The target was a HEPN domain protein from Methanobrevibacter curvatus: MEQYETSINRSYYAVFHVANALLVKKGIRTKTHSGTISEFGKQYVNLDNFEKEIFNIFPNLEEIREDVDYDVFNTVNEIKADKSLEKAEIFIGECRRFL

The starting binder was a nanobody of 126 residues: QVQLVESGGGLVQPGGSLRLSCAASGSSSSNPILGWYRQAPGKQRELVAHITSSGFTIYADSVKGRFTISRDNAKNTVYLQMNSLKPEDTAVYYCNEIRRRGGGILELLGDLEYSWGQGTQVTVSS

The site was mostly helical, with charged target residues such as E53, E86 and E89 lying among hydrophobic ones such as I54, I90 and I92. The nanobody met it with all three binding loops (CDR1 to CDR3) and part of its framework. Numbering runs sequentially along each chain and follows no antibody scheme.

All structures and binding effects described here were computed, and only experiments could confirm them. Each design was made from the best one so far, called the incumbent, and compared with it.

## Design 1: T52A+R101L

Prediction placed T52A+R101L about level with the incumbent. In CDR2, T52 had hydrogen-bonded to the target's E86 and rested against it. Alanine, which has no hydroxyl, kept only the packing, suggesting that the bond was dispensable. Position 101 in CDR3 made no lasting contact as either arginine or leucine.

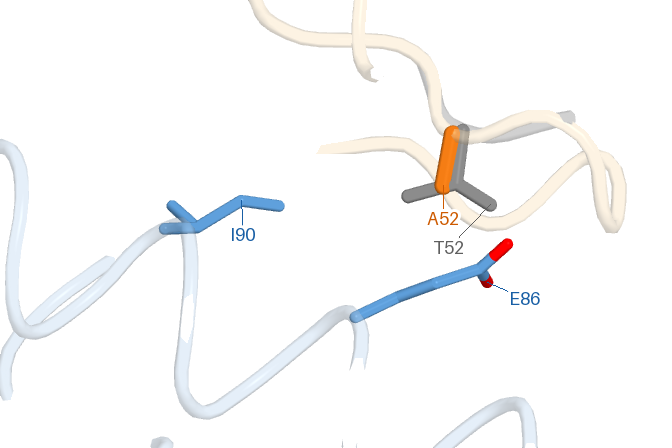
T52A is shown near target E86 and I90, with the old side chain gray, the new one orange and the target's residues blue. Throughout, dashed lines are the polar contacts of just the one model drawn; the text counts only contacts that most of the models share.

## Design 2: R100D+L109S

R100D+L109S made for a far worse predicted binder. In CDR3, R100 had formed a salt bridge with target E89, while L109 lay against target V18 and I92. The variant could not be placed reliably. Charge repulsion from aspartate, lost hydrophobic contact, or both may have been responsible.

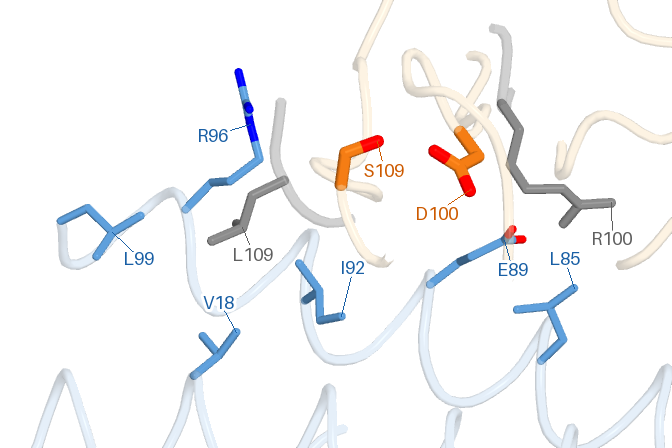
R100D+L109S is laid onto the incumbent's pose beside target V18, L85, E89, I92, R96 and L99.

## Design 3: S53T

Under S53T, the computed affinity hardly moved. The CDR2 serine had made backbone and side-chain hydrogen bonds to target E86, which threonine only grazed. A new contact between binder L106 and target L85 may have offset the loss.

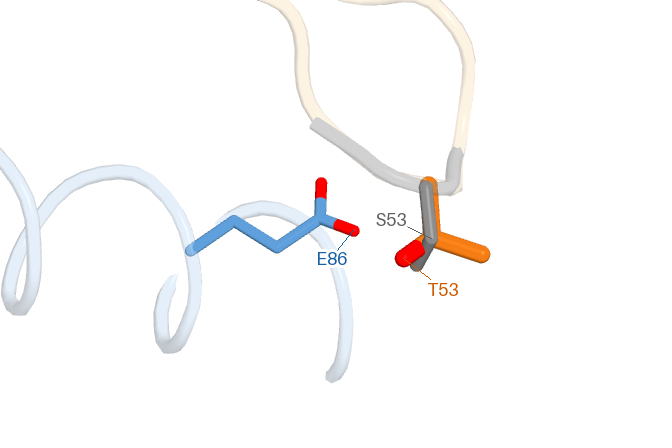
S53T is shown beside target E86.

## Design 4: T52K

T52K greatly loosened the binder's predicted grip. Lysine might seem a natural partner for the target's acidic E86, yet no dependable binding arrangement emerged. Threonine had already sat against that glutamate, so there was probably no room for a long side chain.

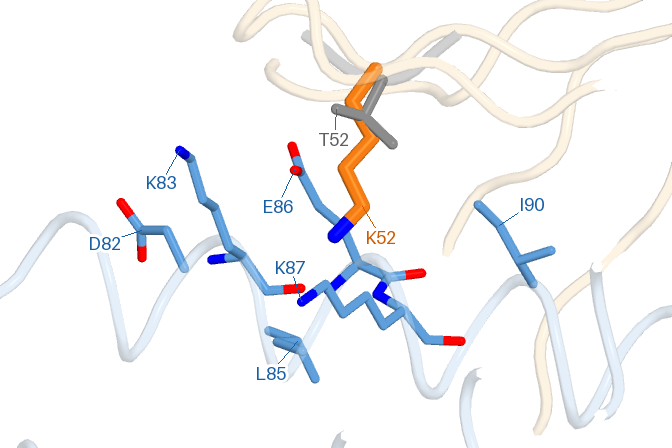
T52K is laid onto the incumbent's pose among target D82, K83, L85, E86, K87 and I90.

## Design 5: T52R

Modelled binding strength for T52R was far lower than for the incumbent. With arginine replacing the compact threonine beside target E86, the binder again found no convincing position. Opposite charge apparently could not make up for excess size.

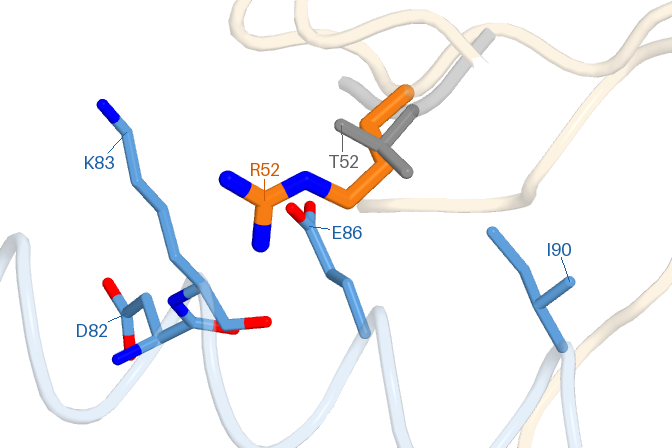
T52R is laid onto the incumbent's pose near target D82, K83, E86 and I90.

## Design 6: I33H+T52R

In brief, the prediction for I33H+T52R was much worse. I33 in CDR1 had packed against target E86, E89 and I90, and the variant's placement was uncertain. Because T52R alone had been so damaging, the effect of the more polar histidine could not be judged.

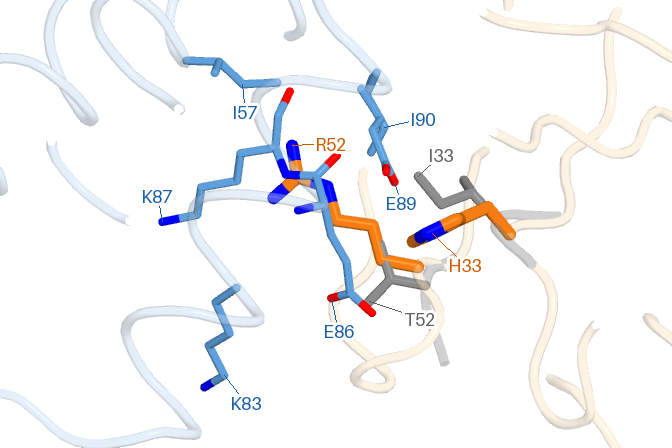
I33H+T52R is laid onto the incumbent's pose with target I57, K83, E86, K87, E89 and I90.

## Design 7: I58W

The calculation put I58W far below the incumbent. The CDR2 isoleucine had nestled against target E53, I57 and I90, whereas tryptophan yielded no trustworthy complex. Its double ring, although hydrophobic, was probably too large for the space.

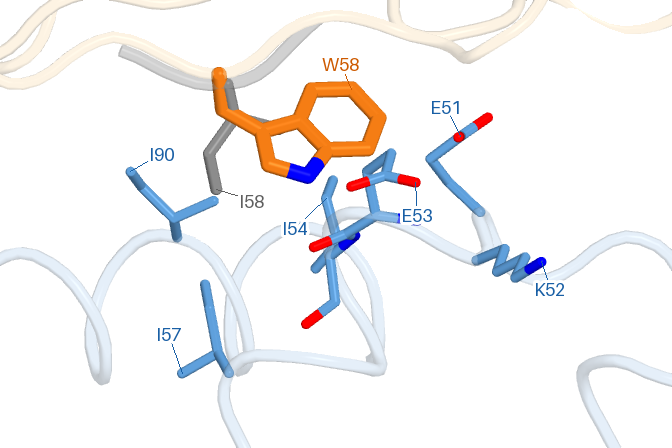
I58W is laid onto the incumbent's pose beside target E51, K52, E53, I54, I57 and I90.

## Design 8: T52Y+R100H

T52Y+R100H gave a much poorer predicted binder. No reliable structure was obtained, but tyrosine plausibly crowded target E86, as other large residues at binder position 52 seemed to. Histidine, short and mostly uncharged, was also unlikely to preserve the salt bridge from R100 to target E89.

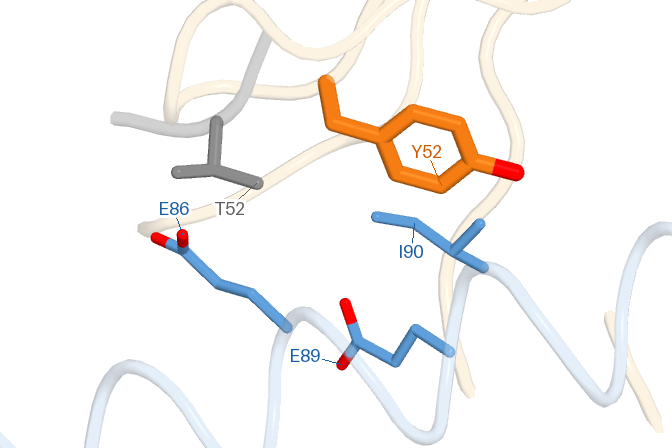
T52Y is shown with target E86, E89 and I90.

## Design 9: I105L+L108N

Under I105L+L108N, the expected affinity stayed about the same. Binder position 105 gave up its packing against target R10 and merely brushed target E89. L108 had touched target A14 and I92, but the polar asparagine found no stable partner. These CDR3 contacts therefore seemed to contribute little.

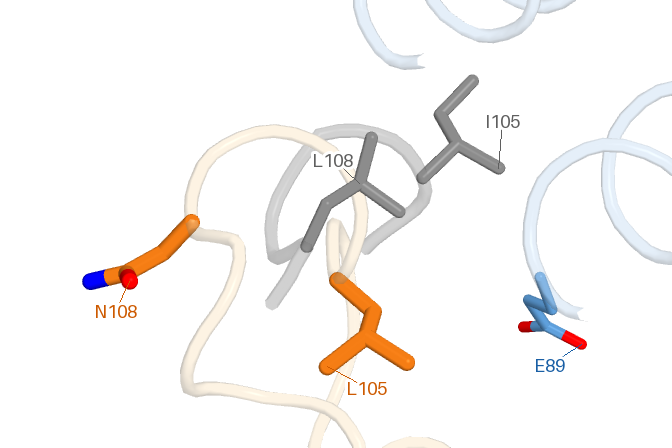
I105L+L108N is shown near target E89, with the old binder laid onto the new pose.

## Design 10: I33R+R100M

The binder was altered by I33R+R100M, and its modelled grip became far weaker. Arginine put a long, charged chain where I33 had fitted against target E86, E89 and I90, while methionine removed the charge that paired with E89. The complex was uncertain, and the two effects could not be separated.

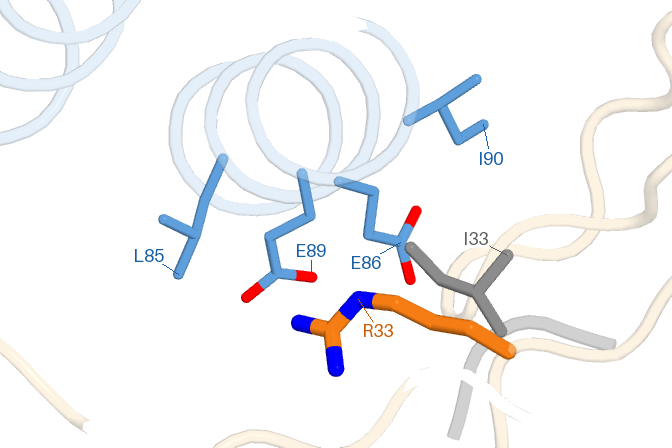
I33R is laid onto the incumbent's pose near target L85, E86, E89 and I90.

## Design 11: T52A+S53G

Predicted binding strength for T52A+S53G was higher than for the incumbent. Both CDR2 hydroxyls were gone, but A52 still packed against target E86 and G53 kept the backbone hydrogen bond to it. Binder L109 also gained contact with target L99. Smaller residues may have let the loop settle more comfortably around the glutamate. Design 1 hinted that alanine was not sufficient, although neither change was tested alone. Both were carried forward.

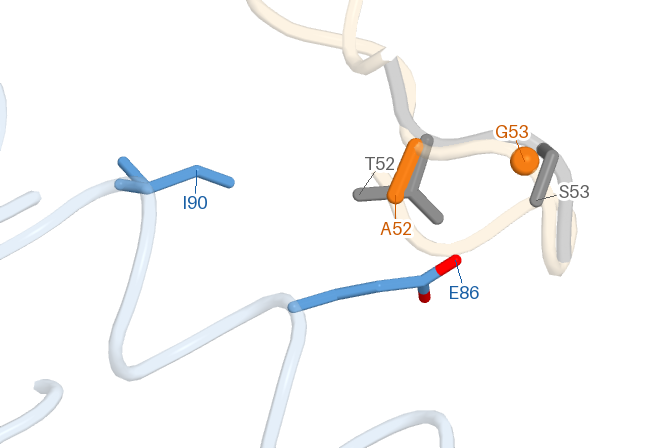
T52A+S53G is shown with target E86 and I90.

## Design 12: H50Q+G53R

In a word, the forecast for H50Q+G53R was worse. H50 in CDR2 had leaned on target I90, whereas glutamine only skimmed target I54 and I90. Arginine lost the glycine's backbone bond to target E86. New hydrogen bonds, from binder Y37 and R45 to target E94 and R97 respectively, apparently did not repay these losses.

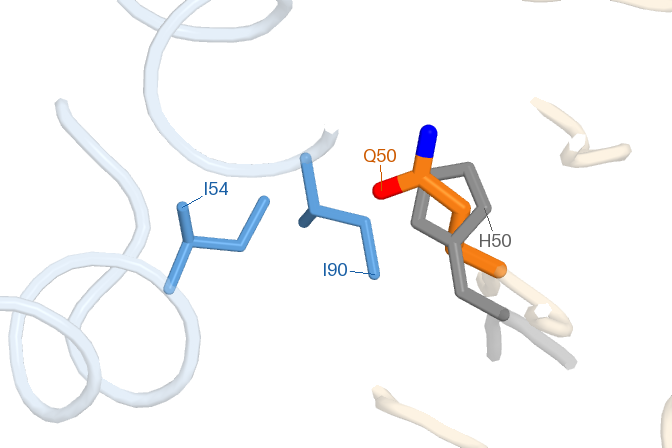
H50Q is shown with target I54 and I90.

## Design 13: S54T+I58L

Prediction ranked S54T+I58L above the incumbent. Threonine kept the serine's hydrogen bonds to target E86 and, with its extra methyl group, added packing against target D82, K83 and E86. Leucine stayed against target E53 and I57 but exchanged I90 for I54. Elsewhere, binder I98 reached target E89, and binder L109 left target L99. A closer CDR2 fit could have come from either change, and both were kept.

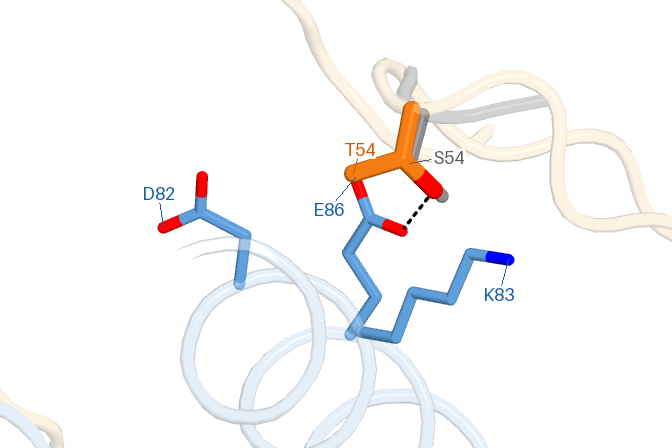
S54T is shown with target D82, K83 and E86.

## Design 14: H50V+L112Y

H50V+L112Y made for a far worse binder in the calculation. Valine still touched target I90 and the CDR3 tyrosine still touched target E89, so the local contacts did not explain the drop. Packing shifted elsewhere, with some gains, while binder T54, I98 and R100 lost target D82, E89 and L85 respectively.

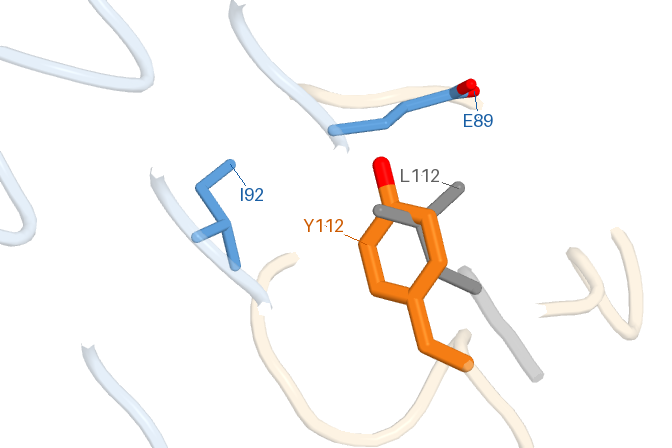
L112Y is shown with target E89 and I92.

## Design 15: Y114I

Under Y114I, the predicted affinity rose. Isoleucine lay against target G93 and R96, as tyrosine had. Backbone hydrogen bonds appeared from binder L112 to target R96 and from binder D61 to target E53, although binder K64 lost its salt bridge to E53 and binder I98 left target E89. The smaller side chain may have let CDR3 sit better against the helix. This design became the incumbent.

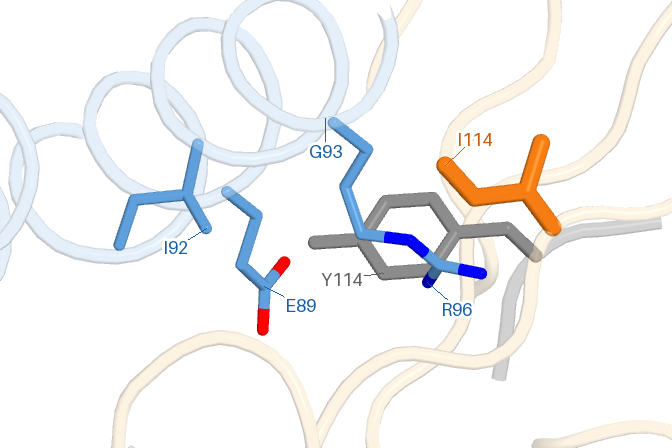
Y114I is shown with target E89, I92, G93 and R96.

## Design 16: L58G+Y59R

L58G+Y59R sharply loosened the computed grip. In CDR2, L58 had packed against target E53 and I54, while Y59 scarcely reached E53. The variant had no well-defined placement. Removing the leucine side chain seemed the likelier cause, though arginine could have contributed.

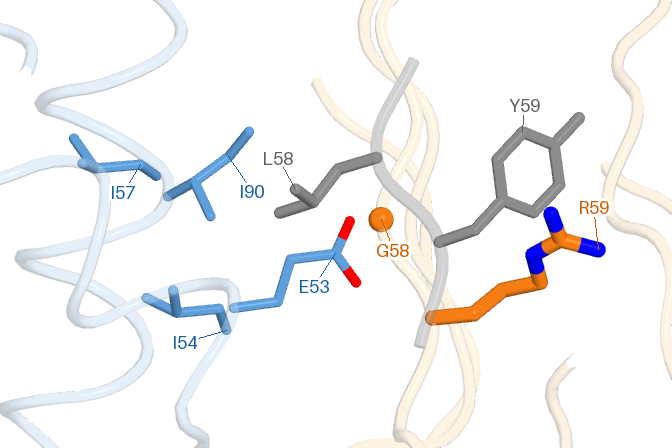
L58G+Y59R is shown with target E53, I54, I57 and I90.

## Design 17: R100G

Expected binding strength for R100G was about level with the incumbent. Glycine gave up both the salt bridge to target E89 and the packing against target L85. Salt bridges often yield little net benefit, because both charges must shed water to pair, and that may have applied here.

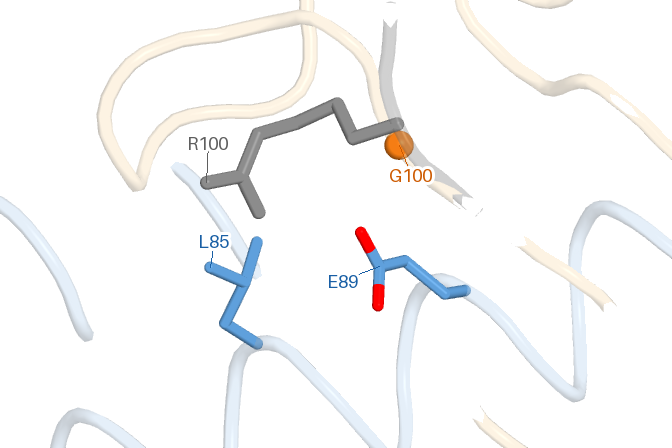
R100G is shown with target L85 and E89.

## Design 18: I33G

Put briefly, the prediction for I33G was far worse. Glycine retained none of the isoleucine's packing against target E86, E89 and I90. Other contacts rearranged, and binder L47 and D61 lost their backbone bonds to target E51 and E53. This single change suggested that the hydrophobic CDR1 side chain anchored the wider interface.

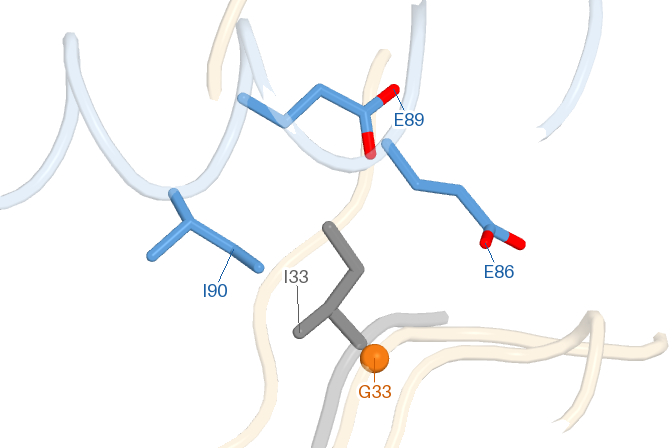
I33G is shown with target E86, E89 and I90.

## Design 19: Y59D+L108V

The calculation left Y59D+L108V roughly even with the incumbent. Binder position 59 still only grazed target E53, and position 108 had no persistent partner before or after. Although binder L109 gained contact with target I92, both changed positions appeared peripheral.

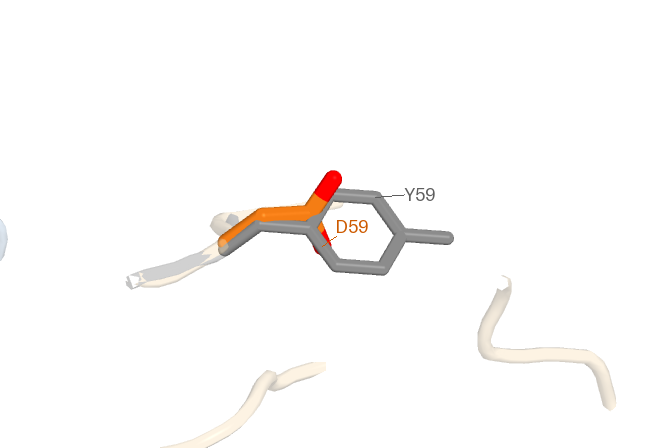
Y59D is shown with no target residue near enough to be drawn.

## What the predictions favored

The best design was Design 15, which carried T52A+S53G+S54T+I58L+Y114I and was predicted, with a confidently modelled interface, to bind far better than the start. Its sequence was: QVQLVESGGGLVQPGGSLRLSCAASGSSSSNPILGWYRQAPGKQRELVAHIAGTGFTLYADSVKGRFTISRDNAKNTVYLQMNSLKPEDTAVYYCNEIRRRGGGILELLGDLEISWGQGTQVTVSS

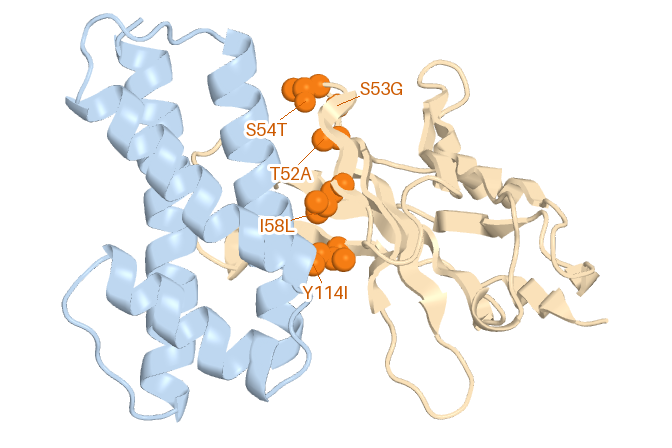
The final complex is shown with the target pale blue, the binder pale orange and the side chains that differ from the start as orange spheres.

The predictions favored a close fit around the target's E86, E89 and I90. On the binder, this meant keeping hydrophobic I33 and presenting a compact CDR2, with a small residue at 52, glycine at 53 and threonine at 54 to combine hydrogen bonding with packing. Medium aliphatic side chains suited position 58, against target E53 and I54, and position 114, against target G93 and R96. Binder H50 and L112 seemed best retained, as did L109, although each was changed only alongside another residue.

The changes to avoid were long or bulky residues at binder position 52, even positively charged ones, tryptophan at 58, and removal of the side chain at 33 or probably 58. Positions 59, 100, 101, 105 and 108 each tolerated at least one substitution. Overall, the predictions for this target favored well-sized side chains and backbone hydrogen bonds over added charge pairs.